The target is a DUF3221 domain-containing protein from Clostridia; the sequence shown may be only one domain of it. The binder is an antibody Fv, the paired variable domains of a heavy chain (H:) and a light chain (L:). Residues with either prefix belong to the antibody, residues without one belong to the target, and numbering runs sequentially along each chain.

Target sequence: MGKSSCIVNEAGDGMLNISDMEGNSFTFQTDAAGLQVNDKIFVYYTGNLEDGTAQVLRVEKYVSEV

Starting design: VH: EVKLVESGGGLVQPGGSLRLACATSGFTYNDALSSWVRQPPGKALEWLGFIQKINKIITTEYSASVKGRFTISRDNSQSSLYLQMNTLRAEDSATYYCARTKGPRFYLFHYWGQGTLVTVSA VL: DIVMTQSPSSLAVSAGEKVTMNCKSSQSLFNEKLEMNALAWYQQKPGQSPKLLIYWASNRLSGVPDRFTGSGSGTDFALTISSVQAEDLAVYYCKQHYDLFTFGGGTKLEIK

Predicted complex (target, then binder):
């Protein structure tokens, strides 16, 4: 199980493209409803991002502390 | 394995022109940002400019020190980066590096070439 | 333009000693949306190209030894090497990546 802080590069049509904070770019086939370019999100996943086996479990939009 | 190799450096007279190339291999080209950075002998690193292609739109930016004299371009069919340097001055003498990000954001340069030396001397 | 000032410009220490070098920016590097500081550290060994060590002020790149620690926030940042080794002989550059990017002047580390 992995968790990554990410910025949305593109979202829609069942696709989510993100950058992690190191600057890697990843594309997932997952529901991206309600996400917009430049949103900060947390992506929870199984598998491994580097070998392409990662599967998205859920996405959580970042909410700033007050 | 990502590799960057600069070429085209050499000796040139003041006022002259030189074209540097950066050949790249081993990575996805479409969303990474590529940059030229120079280092005069014994001096600090100085950013010169970058080029980035996102959704078929090419964006370039230049530092004030070279804007109007230097032009960054890329070959759409190959992962090749170029620096055209015009109106060269003695203070342009440096080792020139190409550098590249992993993806579209944050200007984090994970990949560097070995540099090519440019000497501007009468 | 964001100006990056590093200090000291050079220092020499014995192997095994702890070293701290500083980087100061002319304006805050804190990205309010990401809640992170846009400051990176690069190492350049003699005759070599720069190498990324630290990103977002305190994150070590994979393969960077634990002895390297980035710290600081806002305008004041530091790179610490807890037990210097001979292979750490290099010039260390900070770089802001808040607005485009700019390098500091470097800190040269020598081993006595």
């Amino acid at each position: 199980m992995g968790k990554s802080s990410c910025i949305v590069n593109e979202a829609g049509d069942g696709m989510l493209n993100i950058s992690d904070m190191e600057g890697n770019s990843f594309t997932f086939q997952t529901d991206a409803a309600g996400l917009q370019v430049n949103d900060k999100i947390f992506v929870y996943y199984t598998g491994n991002l580097e070998d392409g086996t990662a599967q998205v479990l859920r996405v959580e939009k970042y909410v700033s502390e007050v | 394995e990502v590799k960057l190799v600069e070429s085209g450096g050499g000796l040139v007279q003041p006022g002259g022109s030189l074209r540097l190339a950066c050949a790249t291999s081993g990575f996805t080209y479409n969303d990474a940002l590529s940059s030229w950075v120079r280092q005069p002998p014994g001096k600090a690193l100085e950013w010169l400019g970058f080029i980035q292609k996102i959704n078929k739109i090419i964006t370039t930016e230049y530092s004030a020190s070279v804007k109007g004299r230097f032009t960054i371009s890329r070959d759409n069919s190959q992962s090749s980066l170029y620096l055209q340097m015009n109106t060269l001055r003695a203070e342009d003498s440096a080792t020139y590096y190409c550098a590249r990000t992993k993806g579209p954001r944050f200007y984090l340069f994970h990949y560097w070439g070995q540099g090519t030396l440019v000497t501007v001397s009468a | 333009d964001i100006v990056m000032t590093q200090s000291p410009s050079s220092l020499a220490v014995s192997a095994g000693e702890k070293v701290t070098m500083n980087c100061k920016s002319s304006q805050s590097l804190f990205n309010e949306k990401l809640e992170m500081n846009a400051l990176a550290w690069y190492q350049q060994k003699p005759g070599q190209s720069p190498k990324l060590l630290i990103y977002w002020a305190s994150n070590r790149l994979s393969g960077v030894p634990d002895r390297f620690t980035g710290s600081g926030s806002g305008t004041d940042f530091a790179l610490t090497i807890s037990s210097v080794q001979a292979e750490d002989l290099a010039v260390y550059y900070c770089k802001q990546h808040y607005d485009l990017f700019t390098f500091g002047g470097g800190t040269k580390l020598e081993i006595k």

In the starting design, the third heavy-chain loop (CDR-H3) lies along the target's Ile7 to Asn9 strand and the stretch from Ser19 to Asn24. H:Lys102 pairs its positive charge with Glu22, H:Gly103 bonds backbone to backbone with Gly23, H:Arg105 reaches Ile7, Val8, Asn9, Ser19 and Asn38, and H:Phe106 covers Ile7 and Met21. The light chain closes the other side: L:Lys33 and L:Leu34 in CDR-L1 sit near Ile7, Asn38 and Lys40, while L:Tyr55 and L:Trp56 cover Met21. The structures and the outcomes below are both computed by a structural model: plausible, but not tested by experiment.

Problem: I am working through designs against this target and would value your view: does H:p.Phe106His make the antibody stick better?

Solution: No, predicted binding gets worse, so the starting design remains the best design so far. H:Phe106, in CDR-H3, lies against Ile7 and Met21, two greasy side chains. The model cannot place His106 with confidence, so its new contacts are unknown. A likely reason is that histidine is more polar than phenylalanine and suits this oily patch less well.

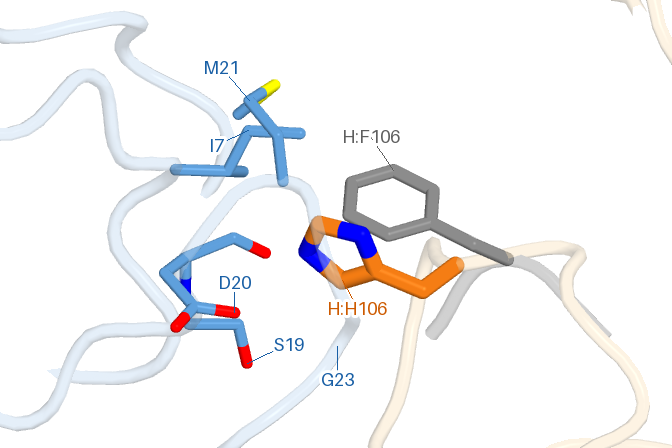
Close-up of H:p.Phe106His, with the old side chain in gray, the new one in orange and target residues Ile7, Ser19, Asp20, Met21 and Gly23 in blue. These views use one predicted model apiece and draw its polar contacts as dashes; the text counts only contacts that most of the models share.

Problem: Up, down or flat: how does H:p.Ile58Glu affect binding?

Solution: Up, by prediction, and the substitution is carried forward. Position 58, in CDR-H2, has no lasting contact with the target either as isoleucine or as glutamate. The visible changes are in the same loop: H:Asn55 now rests against Val37, and H:Lys56 forms a salt bridge with Glu10. These may account for the gain, but the contacts do not show how Glu58 would bring them about.

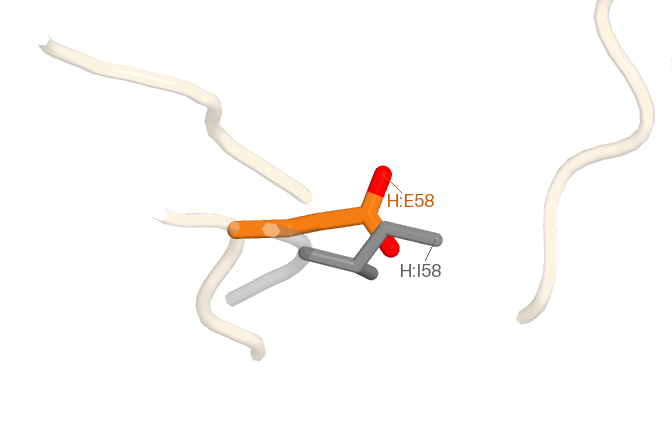
Close-up of H:p.Ile58Glu, where no target residue is close enough to be drawn.

Problem: Should H:p.Gly103Arg go into the next affinity round?

Solution: No; it is predicted to undermine binding severely, and the best design so far stands. H:Gly103, in CDR-H3, bonds through its backbone to the backbone of Gly23. With arginine there, the model offers no reliable placement. Glycine has no side chain, so a plausible explanation is that this close approach leaves no space for a long, charged one.

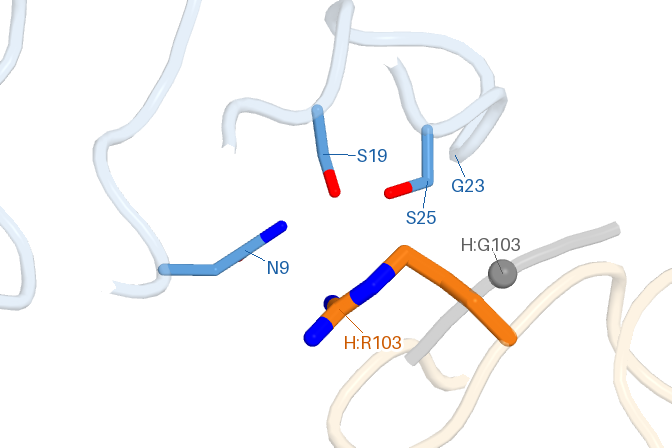
Close-up of H:p.Gly103Arg, with target residues Asn9, Ser19, Gly23 and Ser25.

Problem: Estimate whether H:p.Lys102Asn/L:p.Tyr55Asp improves, impairs or maintains binding.

Solution: Likely impairs, and by a large margin, so neither substitution is kept. H:Lys102, in CDR-H3, has a salt bridge with Glu22 and also touches Asn24. L:Tyr55, a framework residue beside CDR-L2, lies against the same Glu22. Neither replacement is placed with confidence. The pair removes a positive charge and adds a negative one near an acidic residue, which probably hurts, though this design cannot divide the blame.

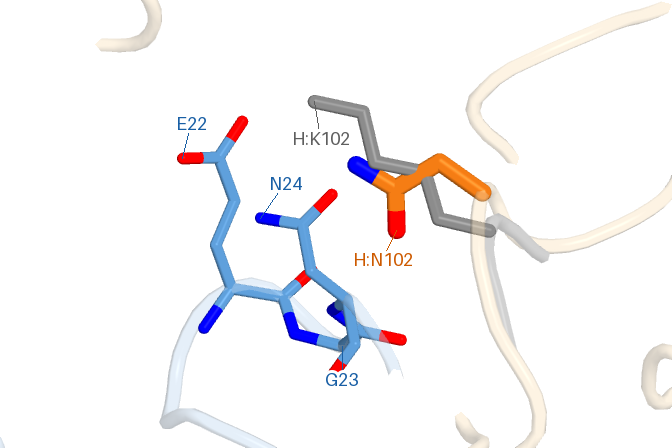
Close-up of H:p.Lys102Asn, with target residues Glu22, Gly23 and Asn24.

Problem: Does L:p.Tyr55Phe compromise binding relative to the best design so far?

Solution: Yes, the prediction is a large loss, and tyrosine stays. This substitution tests position 55 alone, and it removes only the hydroxyl group. L:Tyr55 sits against Glu22; where Phe55 would settle is unclear from the model. The inference is that the ring alone is not enough here, and that the polar hydroxyl matters beside a charged target residue.

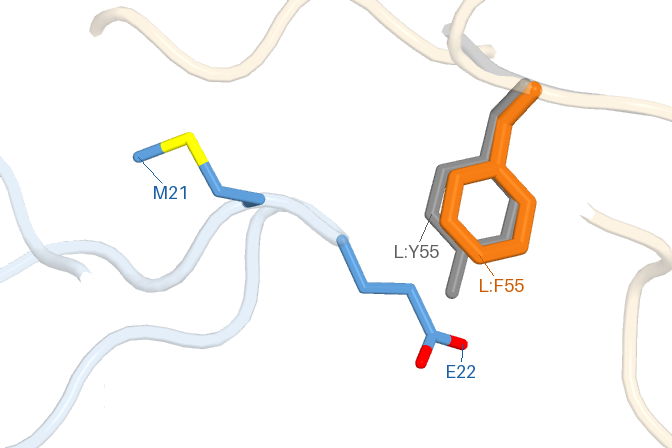
Close-up of L:p.Tyr55Phe, with target residues Met21 and Glu22.

Problem: A view on the next one, please: does L:p.Leu34His help the antibody hold the target?

Solution: No, binding is predicted to become far worse, and leucine is retained. L:Leu34, in CDR-L1, fits against Ile7 and Met21, while its backbone bonds to Lys40. The pose with His34 is too uncertain to read. Exchanging a greasy side chain for a polar one beside two hydrophobic residues is the probable cause.

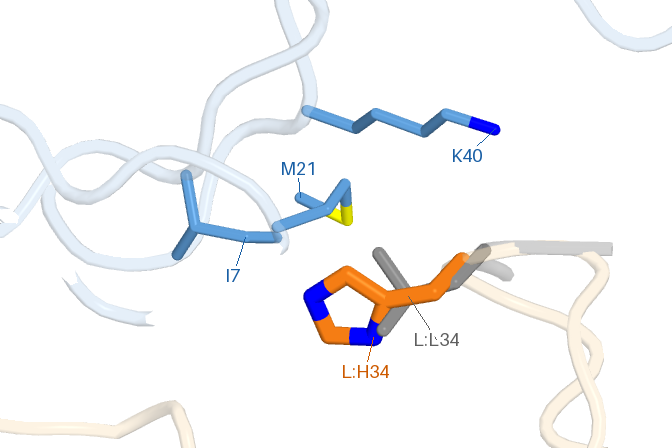
Close-up of L:p.Leu34His, with target residues Ile7, Met21 and Lys40.

Problem: Up, down or flat: what does H:p.Lys56Glu do to binding?

Solution: Down, according to the model, so lysine remains. H:Lys56, in CDR-H2, holds a salt bridge with Glu10. Glu56 has no lasting contact, and neighboring H:Asn55 also loses its place against Val37. H:Lys102 gains a hydrogen bond to Asn24, but the overall prediction still falls. The simplest reading is charge: a negative side chain cannot pair with acidic Glu10.

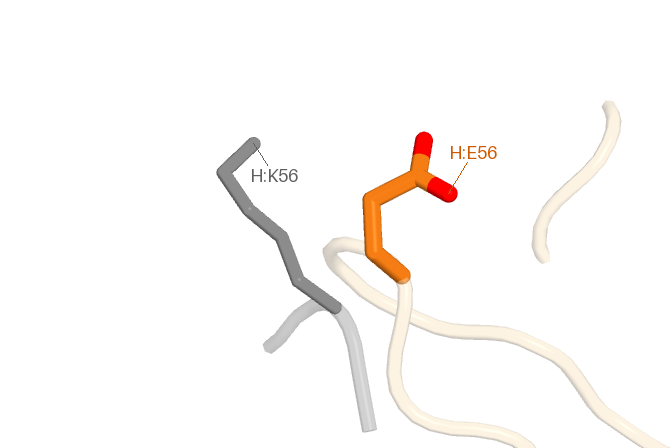
Close-up of H:p.Lys56Glu, where no target residue is close enough to be drawn.

Problem: Is H:p.Arg105Asp worth taking into the affinity round?

Solution: No; predicted binding drops sharply, and the best design so far is unchanged. H:Arg105 is the busiest residue of CDR-H3. It lies along Ile7 and Ser19, and its side chain hydrogen-bonds to the backbone of Val8 and to Asn9 and Asn38. The model has no trustworthy position for Asp105. Aspartate is shorter and oppositely charged, so it probably cannot replace that network.

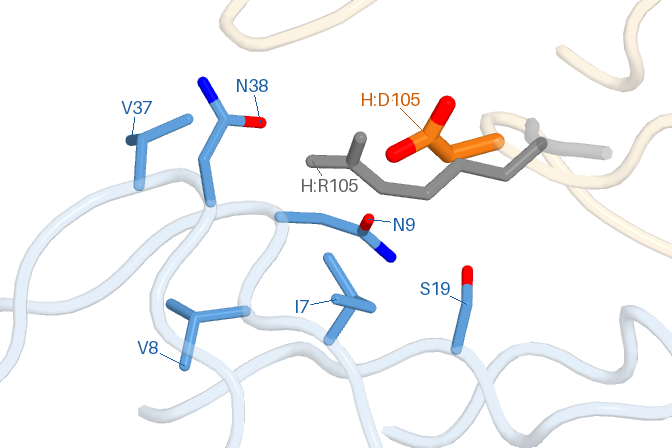
Close-up of H:p.Arg105Asp, with target residues Ile7, Val8, Asn9, Ser19, Val37 and Asn38.

Problem: Estimate whether H:p.Tyr29Phe/L:p.Leu61Ala improves, impairs or maintains binding.

Solution: Likely impairs, so both original residues stay. H:Tyr29, in CDR-H1, touches Ser25, and Phe29 does the same. L:Leu61, in CDR-L2, only grazes Glu22, as does Ala61. The listed contacts therefore do not explain the loss, and with two substitutions made together it cannot be assigned to either.

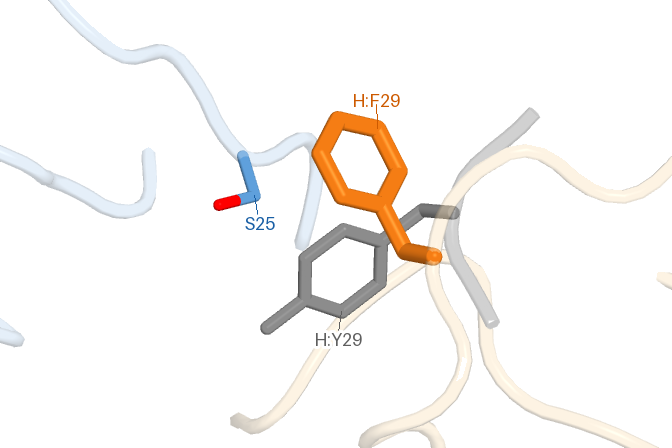
Close-up of H:p.Tyr29Phe, with target residue Ser25.

Problem: Does H:p.Gly103Pro/H:p.Arg105Lys compromise binding relative to the best design so far?

Solution: Yes, and the predicted loss is large; neither substitution is carried forward. Gly103 supplies the backbone bond to Gly23, and Arg105 supplies the contacts with Ile7, Val8, Asn9, Ser19 and Asn38. Neither new residue is confidently placed. Proline lacks the backbone hydrogen that glycine has, which may disturb the pairing with Gly23, but the share due to Lys105 is unknown.

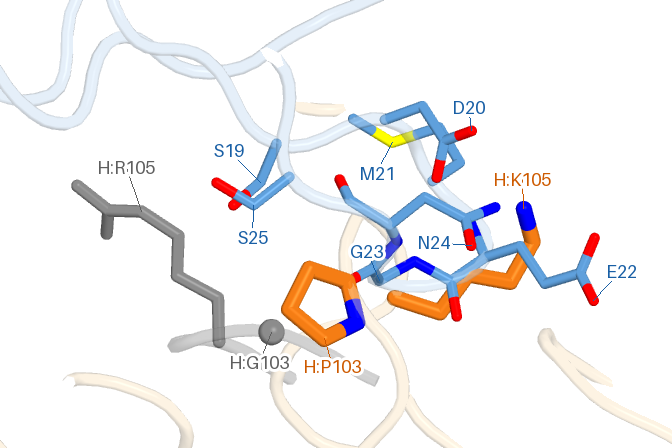
Close-up of H:p.Gly103Pro/H:p.Arg105Lys, with target residues Ser19, Asp20, Met21, Glu22, Gly23, Asn24 and Ser25.

Problem: Now to CDR-L1: would L:p.Lys33Phe make the antibody stick better?

Solution: Yes, predicted binding improves, and Phe33 joins the best design so far. L:Lys33 makes a single hydrogen bond, to the backbone of Asn38. Phe33 instead spreads over Ser5, Cys6, Lys40, Phe42 and Tyr62. Some bonds disappear: H:His110 to the backbone of Glu22, the L:Leu34 backbone to Lys40, and L:Glu35 to Tyr62. The broad contact made by a large aromatic side chain seems to outweigh them.

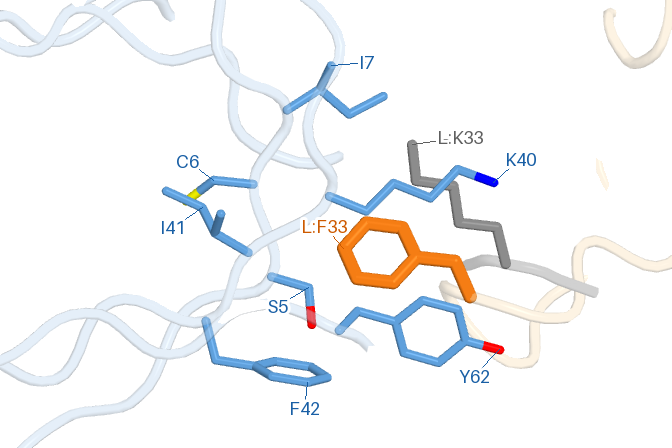
Close-up of L:p.Lys33Phe, with target residues Ser5, Cys6, Ile7, Lys40, Ile41, Phe42 and Tyr62.

Problem: Up, down or flat: how does H:p.Arg105Pro change binding?

Solution: Down, and far down, in the prediction; arginine stays. H:Arg105 still has its full set of contacts, with Ile7, Val8, Asn9, Ser19 and Asn38. Pro105 cannot be positioned reliably. Its side chain has neither charge nor hydrogen-bonding groups, so it presumably leaves those polar partners unmet.

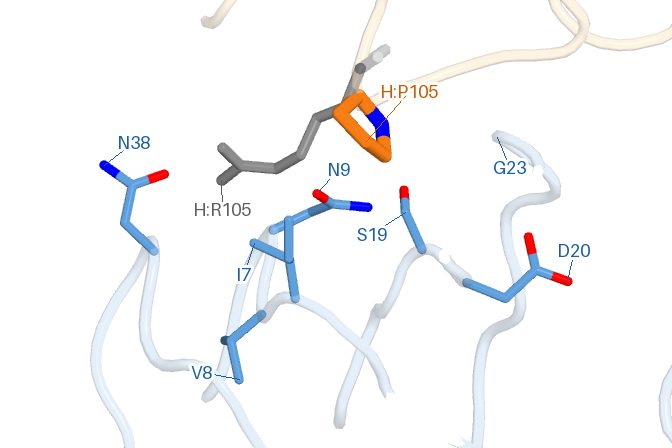
Close-up of H:p.Arg105Pro, with target residues Ile7, Val8, Asn9, Ser19, Asp20, Gly23 and Asn38.

Problem: Should L:p.Phe33Ile/L:p.Leu34Val be advanced?

Solution: No; the pair is expected to weaken binding greatly, and neither substitution is kept. Phe33 covers five target residues, whereas Ile33 only brushes Asn38 and Lys40. At position 34, contact moves from Met21 to Ile7. L:Leu61 gains contact with Glu22, evidently too little to compensate. Both new side chains are smaller, and the lost coverage at position 33 is the likelier problem, though the two are not tested apart.

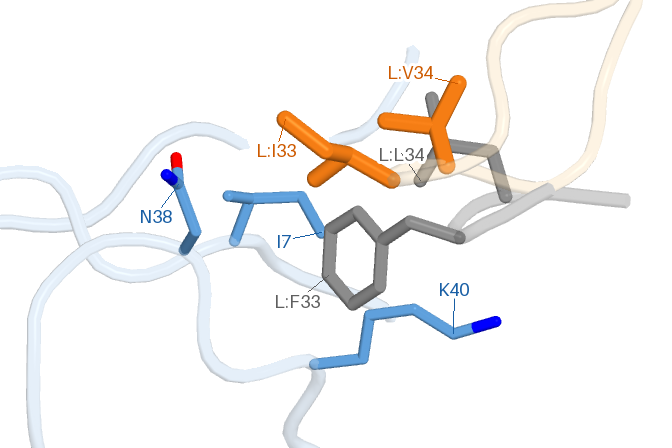
Close-up of L:p.Phe33Ile/L:p.Leu34Val, with target residues Ile7, Asn38 and Lys40.

Problem: Estimate whether H:p.Lys102Tyr improves, impairs or maintains binding.

Solution: Likely impairs, and heavily, so lysine holds its place. H:Lys102 pairs with Glu22 and lies beside Asn24. Tyr102 touches Glu22, Gly23 and Asn24, yet the salt bridge is gone, and H:Tyr29 loses Ser25. The wider contact does not rescue the design, which suggests that a positive charge opposite Glu22 is worth more here than an aromatic ring.

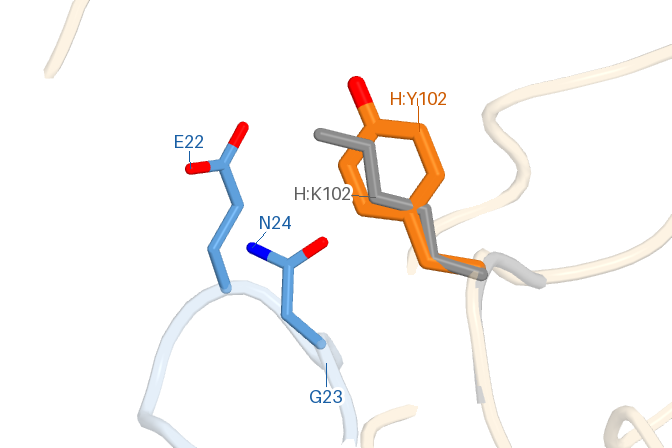
Close-up of H:p.Lys102Tyr, with target residues Glu22, Gly23 and Asn24.

Problem: Does H:p.Leu108Phe/L:p.Leu34Phe compromise binding relative to the best design so far?

Solution: No, it is a predicted improvement, and both substitutions are carried forward. At H:108, in CDR-H3, leucine and phenylalanine both lie against Glu22. At L:34, contact grows from Met21 alone to Ser5, Ile7, Asp20 and Met21. H:Tyr107 also reaches Met21 and Gly23. H:Lys102 exchanges its salt bridge with Glu22 for a hydrogen bond to Asn24, while H:Arg105 leaves Ser19 and H:Phe106 leaves Ile7. The larger aromatic surface at L:34 may drive the gain, but the two substitutions are never separated.

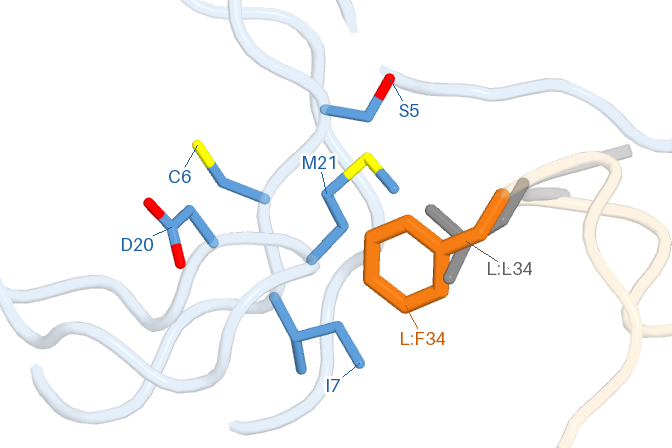
Close-up of L:p.Leu34Phe, with target residues Ser5, Cys6, Ile7, Asp20 and Met21.

Problem: One more opinion on CDR-L1: does L:p.Phe33Tyr tighten the grip on the target?

Solution: No, predicted binding worsens, and Phe33 stays. Tyr33 gains hydrogen bonds, from its side chain to the backbone of Asn38 and from its backbone to Lys40, but touches only Lys40 where Phe33 covers five residues. H:Lys102 regains its salt bridge with Glu22, while H:Tyr107 and H:Phe108 lose their contacts. The added hydroxyl makes the ring more polar, which probably suits this pocket less.

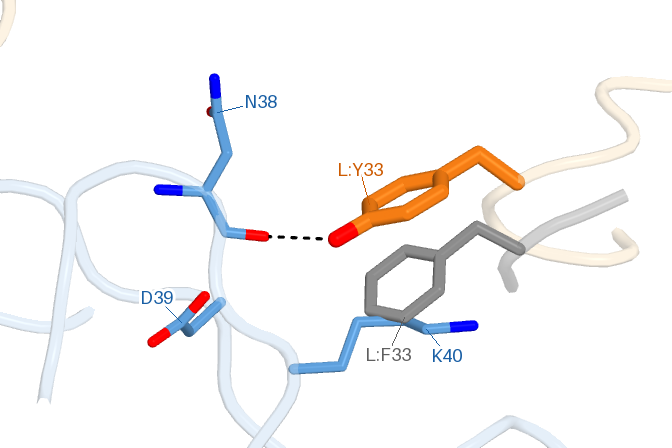
Close-up of L:p.Phe33Tyr, with target residues Asn38, Asp39 and Lys40.

Problem: Up, down or flat: where does H:p.Arg105Lys/L:p.Phe33Leu take binding?

Solution: Down, by a wide predicted margin, and both substitutions are dropped. Lys105 keeps hydrogen bonds to Asn9 and Asn38 but loses Ile7 and the backbone of Val8. Leu33 retains only a backbone bond to Lys40. The whole pose shifts, and H:Asn55 and H:Lys56 lose Asn9, Val37 and Glu10. Loss of the aromatic ring at L:33 may contribute, but the two effects cannot be separated.

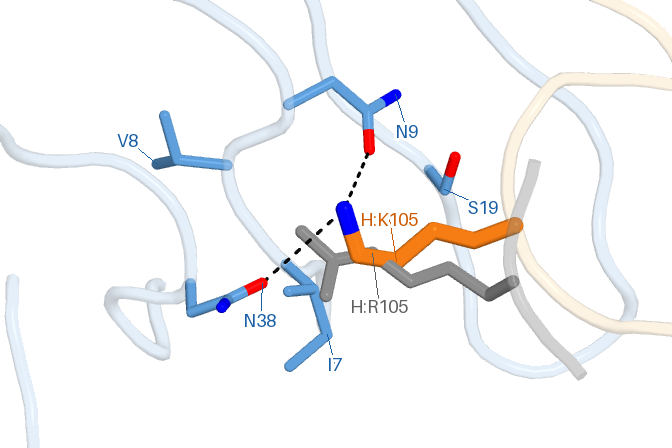
Close-up of H:p.Arg105Lys, with target residues Ile7, Val8, Asn9, Ser19 and Asn38.

Problem: Does L:p.Glu32Val belong in the affinity round?

Solution: Optional; predicted binding is about the same, and the best design so far keeps glutamate. L:Glu32, at the edge of CDR-L1, makes only slight contact with Tyr62 and Ser64, and Val32 only with Tyr62. L:Phe34 loses Asp20. A residue with so little contact probably has little to lose.

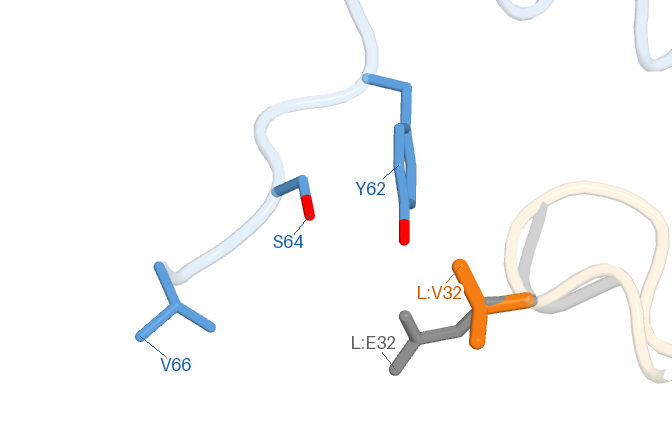
Close-up of L:p.Glu32Val, with target residues Tyr62, Ser64 and Val66.

The best design overall carries H:p.Ile58Glu/H:p.Leu108Phe/L:p.Lys33Phe/L:p.Leu34Phe, and its predicted binding is far better than that of the starting design.

Final design: VH: EVKLVESGGGLVQPGGSLRLACATSGFTYNDALSSWVRQPPGKALEWLGFIQKINKIETTEYSASVKGRFTISRDNSQSSLYLQMNTLRAEDSATYYCARTKGPRFYFFHYWGQGTLVTVSA VL: DIVMTQSPSSLAVSAGEKVTMNCKSSQSLFNEFFEMNALAWYQQKPGQSPKLLIYWASNRLSGVPDRFTGSGSGTDFALTISSVQAEDLAVYYCKQHYDLFTFGGGTKLEIK

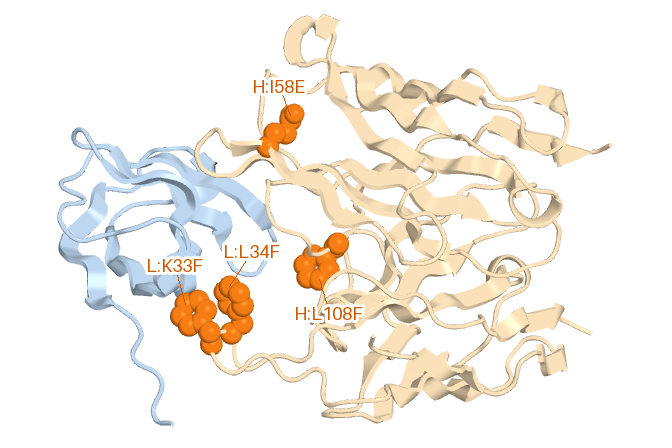
The whole final complex, with the target in pale blue, the binder in pale orange and the side chains that differ from the start shown as orange spheres.

Taken together, the predictions favor a binder that joins a greasy, aromatic light-chain surface to a precise, polar heavy-chain loop. In CDR-L1, position 33 favors phenylalanine over Ser5, Cys6, Lys40, Phe42 and Tyr62; tyrosine does worse, and isoleucine and leucine fail in pairs. Position 34 appears to favor a large hydrophobic side chain near Ile7 and Met21: histidine fails alone, while phenylalanine succeeds alongside H:Phe108, whose own share is unknown.

In CDR-H3, position 105 favors arginine for Ile7, Val8, Asn9 and Asn38. Aspartate and proline fail alone, and lysine fails in both pairs that include it. Position 103 favors glycine against Gly23, and position 106 prefers phenylalanine to histidine. Position 102 favors lysine near Glu22 and Asn24; tyrosine fails alone, and asparagine fails in a pair. In CDR-H2, position 56 favors a positive charge facing Glu10, while glutamate at position 58 helps for reasons the contacts leave open. L:Tyr55 is best left as tyrosine beside Glu22.

The predictions therefore advise against negative charge facing Glu10, polar replacements over Ile7 and Met21, and any side chain at H:103. L:Glu32, at the rim, looks free to vary.